Mutational analysis of a nanobody designed against LpqH

The target was the mycobacterial lipoprotein LpqH: MAAGAAVTIALLAGCSSPQPPTPPSAGVSINGGNALQTEAVECTQLQWSWTIDIGDTESGAKVNIDGSGQTPTATSVHIHNVGGFSGISSQGNGNADTRVSDQTFTITGTANGIDTDSARPASAQYKIVARC

The starting nanobody, numbered sequentially like the target, was: QVQLVESGGGLVQPGGRLRLSCAASGFTSSIIVMQWYRQSPGTERELVAAIWTIDGITDYGDSVKGRFTISRDNAKTTVYLEMNSLKPEDTATYYCSATTKEETYWGRGTQVTVSS

Predicted complex (target, then binder):
Amino acid sequence: MAAGAAVTIALLAGCSSPQPPTPPSAGVSINGGNALQTEAVECTQLQWSWTIDIGDTESGAKVNIDGSGQTPTATSVHIHNVGGFSGISSQGNGNADTRVSDQTFTITGTANGIDTDSARPASAQYKIVARC
Amino acid sequence: QVQLVESGGGLVQPGGRLRLSCAASGFTSSIIVMQWYRQSPGTERELVAAIWTIDGITDYGDSVKGRFTISRDNAKTTVYLEMNSLKPEDTATYYCSATTKEETYWGRGTQVTVSS
Repeated sequence: MAAGAAVTIALLAGCSSPQPPTPPSAGVSINGGNALQTEAVECTQLQWSWTIDIGDTESGAKVNIDGSGQTPTATSVHIHNVGGFSGISSQGNGNADTRVSDQTFTITGTANGIDTDSARPASAQYKIVARC
Repeated sequence: QVQLVESGGGLVQPGGRLRLSCAASGFTSSIIVMQWYRQSPGTERELVAAIWTIDGITDYGDSVKGRFTISRDNAKTTVYLEMNSLKPEDTATYYCSATTKEETYWGRGTQVTVSS
């Protein structure tokens, strides 16, 4: 690494500076298709509860998670105009399975709602992966 | 004999306000979401606002956010649209809709005209 000594010095200079924090990110898949990938993610924790806001007013999702038990439980999943689908999974309508590893939340299930453009009834299988 | 009946439309000056109502009756299946759509001649129908019945969460179209508010009464049979700071571009026929797991139902619409 003589060229590698110069590369090592450049890498060491990069390493001697504070690394920027990894930005939060999320993906939302609808019926197996990646319909939204974004860094517009806001994770809020209040005691044992988490709120994950993904995307914006045009396209996004919101997940509320109760972490007070032995396993985290998504109490609501709200999908707004992702892959042409808008829908809800909450309180016996739809379902949600929640897993957490290394500040990454994975929520999968079925939501009931509409085709956003036509308002026709629709159901979707969703997968939300959010890294806080 | 499902019915959705809109009311409250009319003529109003720019900057004015209106309150639309949508009375729902005859439903035998649970309503998942109630919505307001609007359409002007020569344009595609546009989502204005939605209220999800289970948790009361609301969604708005970008052009009306901050100016319009959707709500439901305590009996959950009527949905309202409060429209403030009205603009000429808000001129349209406003339609109420309600979606069950099986079907989406539409009202016949109420006209809103915003002009000087």

All structures and outcomes reflect computational predictions rather than laboratory measurements.

The first variant was Trp52→Phe/Asp59→Leu, both in the binder's CDR2. Trp52 had hydrogen-bonded to target His78 and packed against Ser86, Gly87, Ile88 and Gly113, while Asp59 lay against target His80. Predicted binding deteriorated versus the starting design, which remained the reference, the best design so far. Phe52 lost the hydrogen bond and the Ile88 and Gly113 contacts, and Leu59 offered His80 no polar group. Either change could have been responsible.

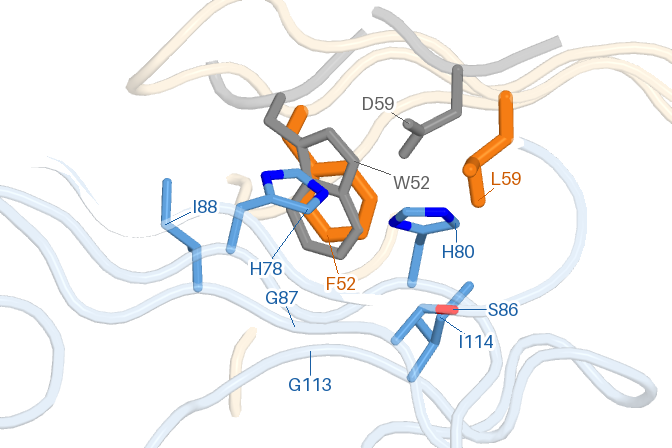
Trp52→Phe/Asp59→Leu near target His78, His80 and Ile88, with old side chains gray, new ones orange and target residues blue. Here and below, any dashes link polar atoms that lie close in one sampled model; the text follows the consensus of the predictions, so the two can differ.

Gln35→Glu/Trp52→Asn altered a CDR1 residue that grazed target Ile114 and Ala119, together with the ring beside target His78. The variant was predicted to bind far less strongly. No reliable pose emerged, perhaps because asparagine could not cover the same surface or because glutamate brought charge near nonpolar residues.

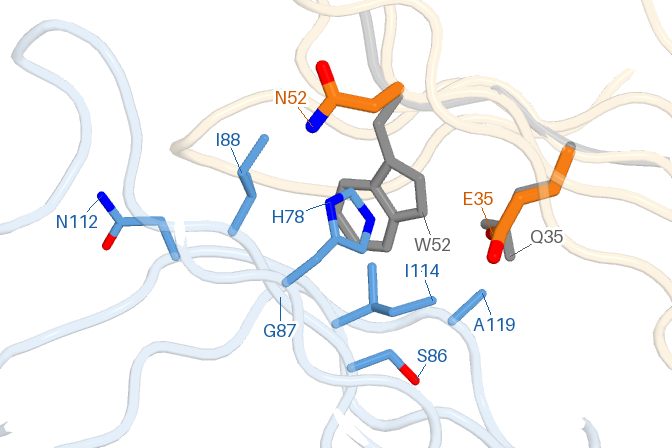
Gln35→Glu/Trp52→Asn laid onto the reference pose, near target His78, Ile88 and Ile114.

Thr99→Asn/Glu102→Gly lay in CDR3. Thr99 had packed against target Ile114 and Pro121 and hydrogen-bonded to the Ala119 backbone, whereas Glu102 only brushed Pro121. The modelled grip on the target loosened. Asn99 kept the hydrogen bond but lost Pro121, possibly for want of threonine's methyl group, and binder Trp52 lost its bond to target His78.

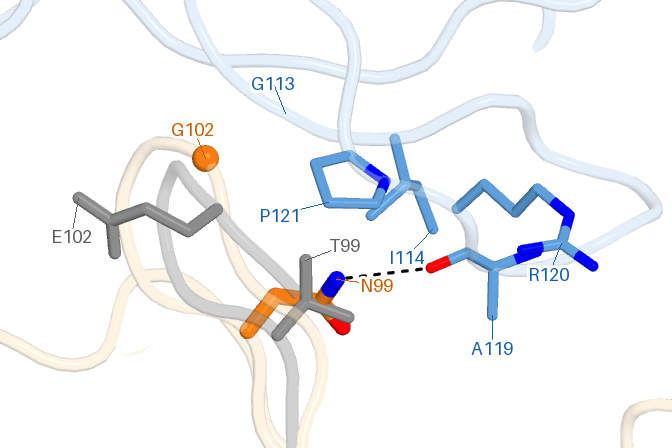
Thr99→Asn/Glu102→Gly near target Ile114, Ala119 and Pro121.

Ile54→Asn/Thr99→Ile replaced a CDR2 residue resting on target Ile88 and Gln91, along with the threonine bonded to target Ala119. The reference was predicted to be the better binder by far. The pose shifted, Asn54 retained only Ile88, and Ile99 only Ile114. Isoleucine has no hydroxyl, which may explain the lost Ala119 bond. Binder Tyr37 and Trp52 also lost their hydrogen bonds.

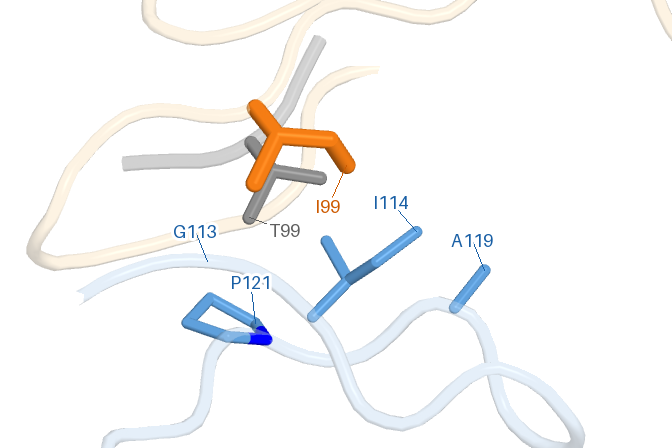
Thr99→Ile near target Ile114, Ala119 and Pro121.

In Ile57→Glu/Glu103→Asp, the original CDR2 isoleucine had packed against target His78, and the CDR3 glutamate had skimmed target Pro121. With this variant, the binder was predicted to bind more tightly, and it became the reference. Glu57 kept the His78 contact and formed a salt bridge with target Lys62, while Asp103 remained marginal. The charge pair may have outweighed the loss of a hydrogen bond from binder Tyr37 to the target Thr116 backbone.

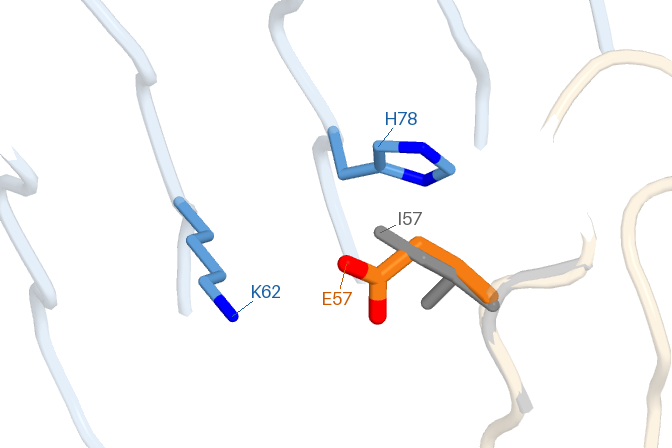
Ile57→Glu near target Lys62 and His78.

Ile54→Ala/Thr58→Pro changed two CDR2 residues. Ile54 had contacted target Ile88, Ser90 and Gln91, and Thr58 had no consistent partner. The computed interaction was strengthened, and both mutations entered the reference. Ala54 touched only Ile88, Pro58 made no stable contact, and Glu57 lost its salt bridge. However, binder Tyr37 regained its bond to target Thr116, Trp52 reached target Ile114, and Asp59 hydrogen-bonded to target His80. Less bulk or a stiffer backbone may have seated CDR2 better.

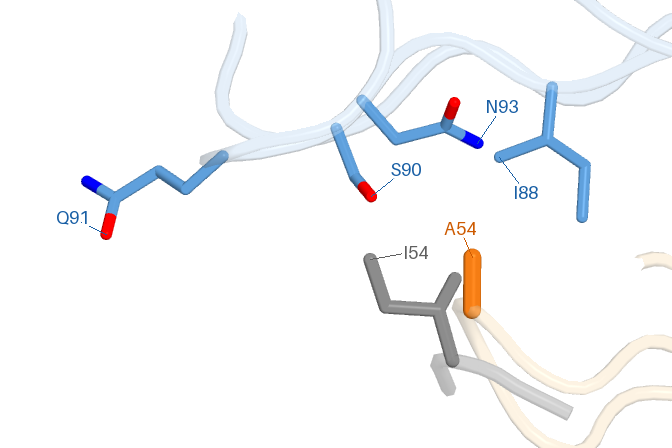
Ile54→Ala near target Ile88, Ser90 and Gln91.

Val33→Ala/Trp52→Phe shortened a CDR1 residue that grazed target Ile114 and reduced the ring covering target His78, Ser86 to Ile88, Gly113 and Ile114. Predicted binding improved, and the variant became the reference. Phe52 kept all these contacts except Gly113, which binder Ile32 took up. Binder Gln35 now packed against target Ile114, and Tyr37 bonded to the target Ala119 backbone. The smaller pair probably allowed a closer approach. Phenylalanine had fared differently alongside Leu59, so its value appeared to depend on context.

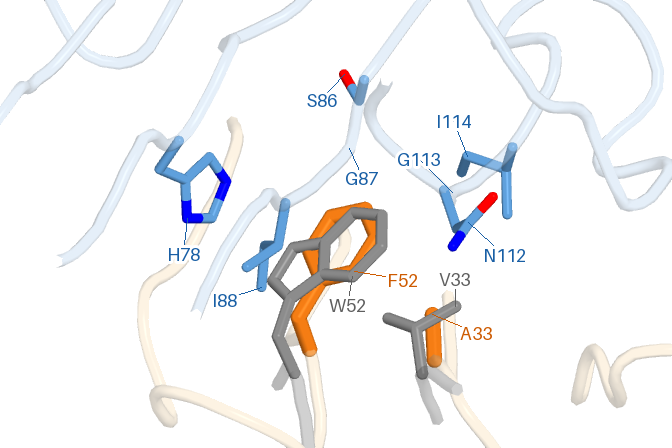
Val33→Ala/Trp52→Phe near target His78, Ile88 and Ile114.

Phe52→Gln/Asp59→His replaced that ring and an aspartate that by now hydrogen-bonded to target His78, His80 and Ser86. The variant was expected to bind much less strongly. It had no dependable pose, plausibly because aromatic packing and a polar network were disturbed together.

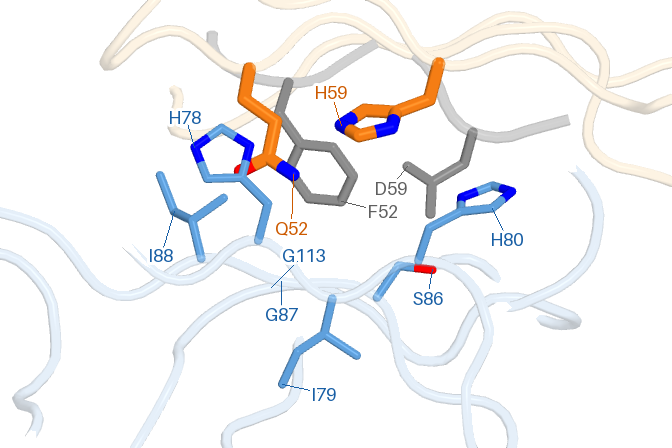
Phe52→Gln/Asp59→His near target His78, His80 and Ser86.

Ala50→Gln/Asp103→Asn involved a CDR2 alanine in faint contact with target Ile114 and an aspartate that now formed a salt bridge with target Arg120. The predicted grip loosened sharply. Neutral Asn103 lost the bridge. Gln50 hydrogen-bonded to target Ser86, but binder Asp59 lost its bonds to Ser86 and His80, suggesting that the longer side chain competed with it.

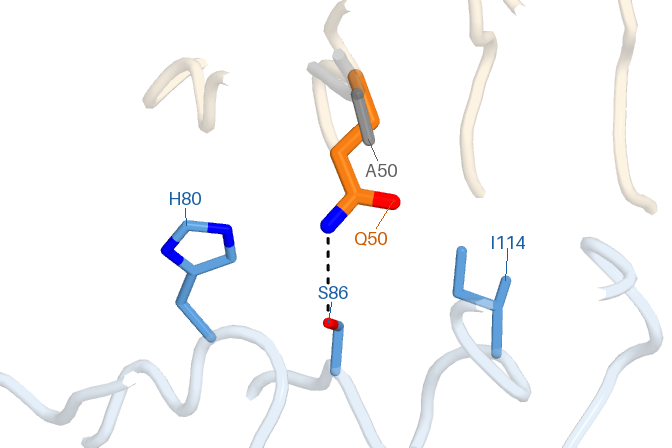
Ala50→Gln near target His80, Ser86 and Ile114.

Ala50→Gly/Asp59→Asn removed the methyl group near target Ile114 and neutralized the aspartate bonded to target His78, His80 and Ser86. The reference remained the better predicted binder. Asn59 lay against His80 without any of those bonds, Gly50 had no lasting contact, and binder Phe52 lost Ile114. An amide, which trades an acceptor oxygen for a donor group, seemed a poor substitute for the carboxylate.

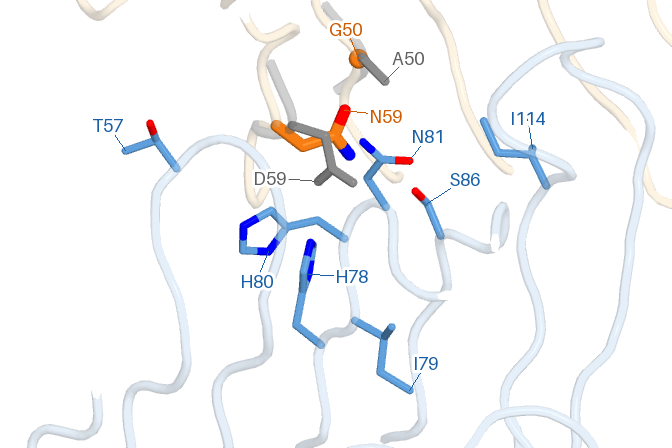
Ala50→Gly/Asp59→Asn near target His78, His80, Ser86 and Ile114.

Asp59→Ser/Thr99→Ile altered the hydrogen-bonding partners of the target histidines and of target Ala119. The modelled binder held the target far more loosely. No pose was well defined. Serine was probably too short to replace the carboxylate, and isoleucine again removed the hydroxyl at position 99.

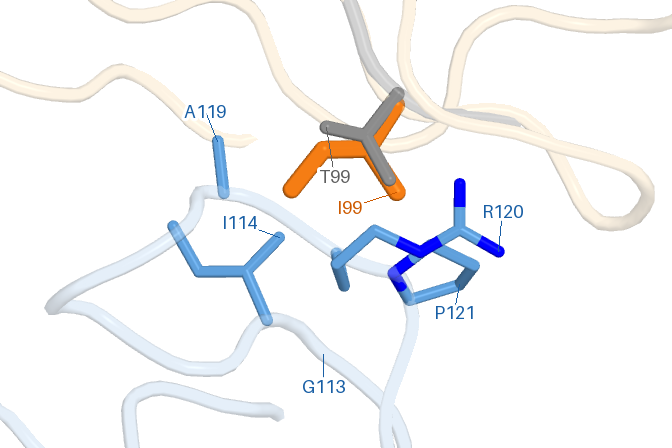
Thr99→Ile laid onto the reference pose, near target Ile114, Ala119 and Pro121.

Phe52→Leu/Asp59→Asn exchanged the ring over target Ser86 to Ile88 and the carboxylate beside target His80. The predicted interaction was severely undermined, and the pose was uncertain. Asn59 had still allowed a defined pose alongside Gly50, hinting that leucine could not stand in for a flat ring.

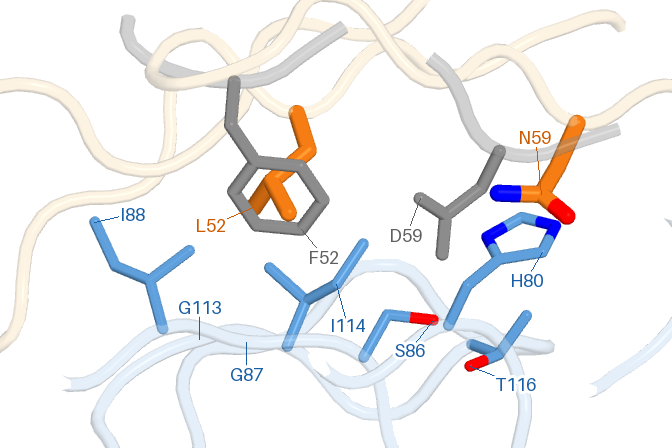
Phe52→Leu/Asp59→Asn near target His80, Ser86 and Ile88.

Glu57→Ile/Pro58→Thr restored two starting residues. Glu57 had only brushed target His78, and Pro58 target Thr57 and His80. Computed binding deteriorated greatly. Ile57 packed against target His78 and Ile88, but binder Asp55 lost a hydrogen bond to His78, Phe52 lost target Ile114, and Ile32 lost target Gly113. Glutamate and proline may therefore have helped position their neighbours.

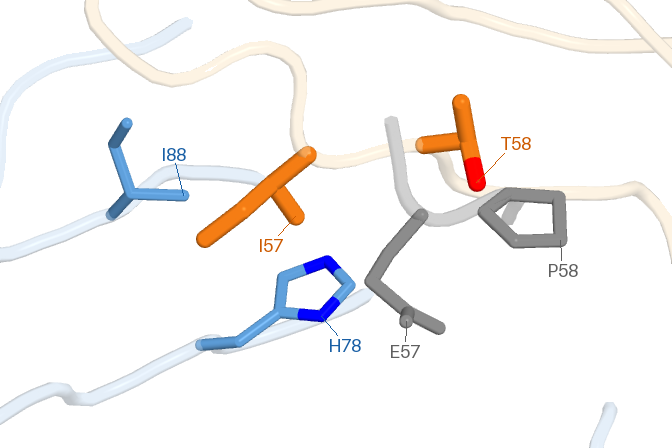
Glu57→Ile/Pro58→Thr near target His78 and Ile88.

Ala54→Ser/Thr99→Asn changed the residues resting on target Ile88 and on target Ile114 and Pro121. The variant was predicted to bind far less strongly. Ser54 scarcely reached Ile88, Asn99 again lost Pro121, and binder Asp59 lost its bond to target His78. Both replacements were more polar and probably suited these nonpolar partners less well.

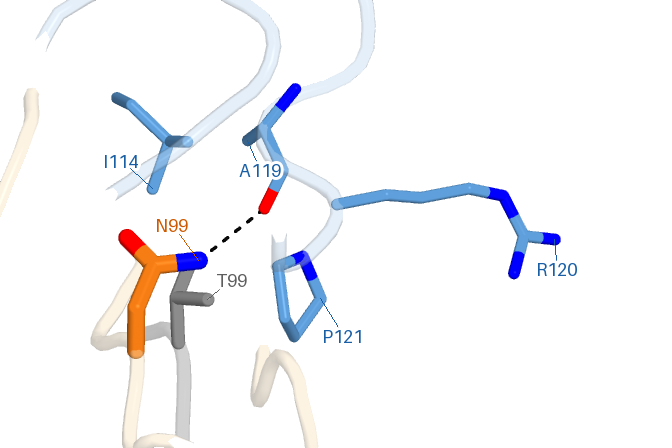
Thr99→Asn near target Ile114, Ala119 and Pro121.

Ser97→Asp/Thr99→Tyr affected two CDR3 residues beside target Ala119, which serine had grazed and threonine had hydrogen-bonded. The modelled grip loosened drastically. No credible pose remained, perhaps because tyrosine was too large or aspartate's charge went unpaired.

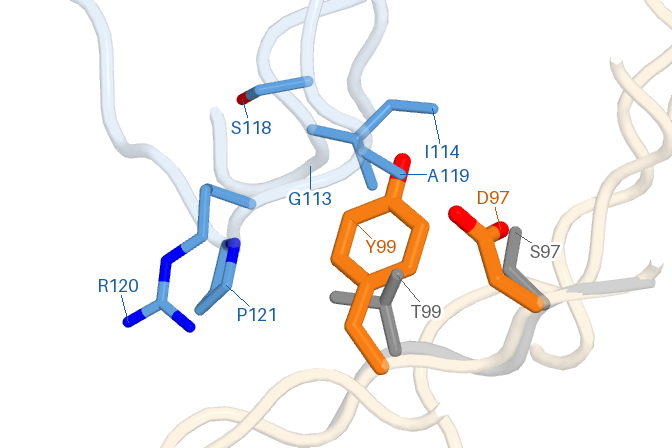
Ser97→Asp/Thr99→Tyr laid onto the reference pose, near target Ile114, Ala119 and Pro121.

In Ala33→Leu/Glu102→Gln, the alanine had lightly touched target Ile114, and the glutamate target Arg120 and Pro121. The reference was much the better binder in the prediction. Leu33 packed against Ile114, but the contacts that binder Ile32, Gln35 and Tyr37 had gained alongside Ala33 disappeared, suggesting that bulk held the surfaces apart. Removing the charge near Arg120 may also have contributed.

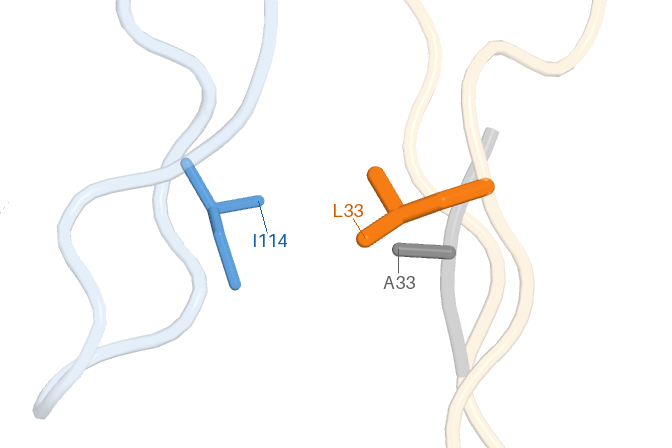
Ala33→Leu near target Ile114.

Phe52→Arg/Glu102→Gln replaced the ring spanning target His78 to Ile88 and Ile114, and the glutamate near target Arg120. The nanobody was predicted to bind far more loosely. It adopted a different pose, with Arg52 at target Ser118 and Ala119 and Gln102 in a backbone hydrogen bond with target His80. A flexible cation apparently could not fill the aromatic site.

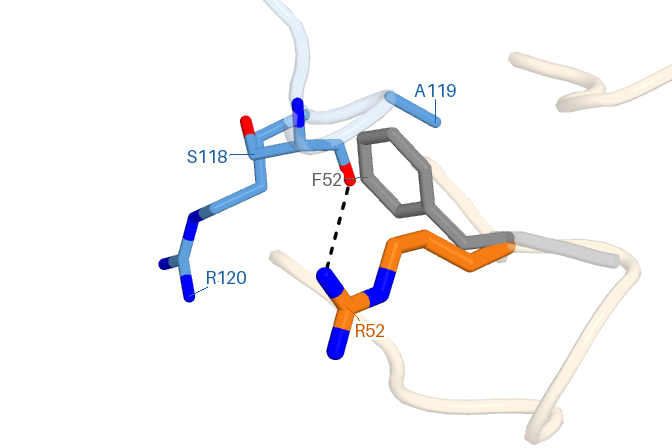
Phe52→Arg near target Ser118, Ala119 and Arg120, with the old binder laid onto the new pose.

The best design carried Val33→Ala/Trp52→Phe/Ile54→Ala/Ile57→Glu/Thr58→Pro/Glu103→Asp. It had a confidently modelled interface and far better predicted binding than the starting design.

Its sequence was: QVQLVESGGGLVQPGGRLRLSCAASGFTSSIIAMQWYRQSPGTERELVAAIFTADGEPDYGDSVKGRFTISRDNAKTTVYLEMNSLKPEDTATYYCSATTKEDTYWGRGTQVTVSS

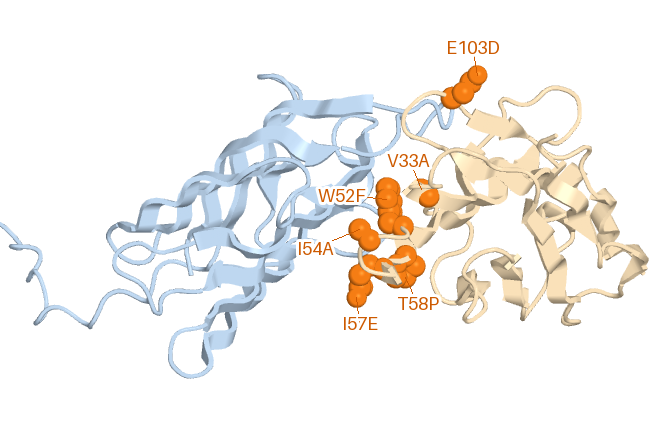
The final complex, with the target pale blue, the binder pale orange and side chains that differ from the start as orange spheres.

Because mutations came in pairs, individual preferences remained inferences. On the target's strands, the predictions favored an aromatic ring at binder position 52 over His78 and Ser86 to Ile88, Asp59 bonding to His78, His80 and Ser86, and Asp55 bonding to His78. Along the target loop from Gly113 to Pro121, they favored small, hydroxyl-bearing Thr99 against Ile114, Ala119 and Pro121, with Asp103 opposite Arg120. Binder Tyr37 and Thr104 added hydrogen bonds to that loop's backbone, and Trp106 packed against Ala119. Alanine at binder positions 33, 50 and 54 and the Glu57/Pro58 pair appeared to support this fit. The predictions argued against nonaromatic residues at 52, replacement of Asp59 or Thr99, and added bulk at 33 or 50, where a new local contact came with the loss of others.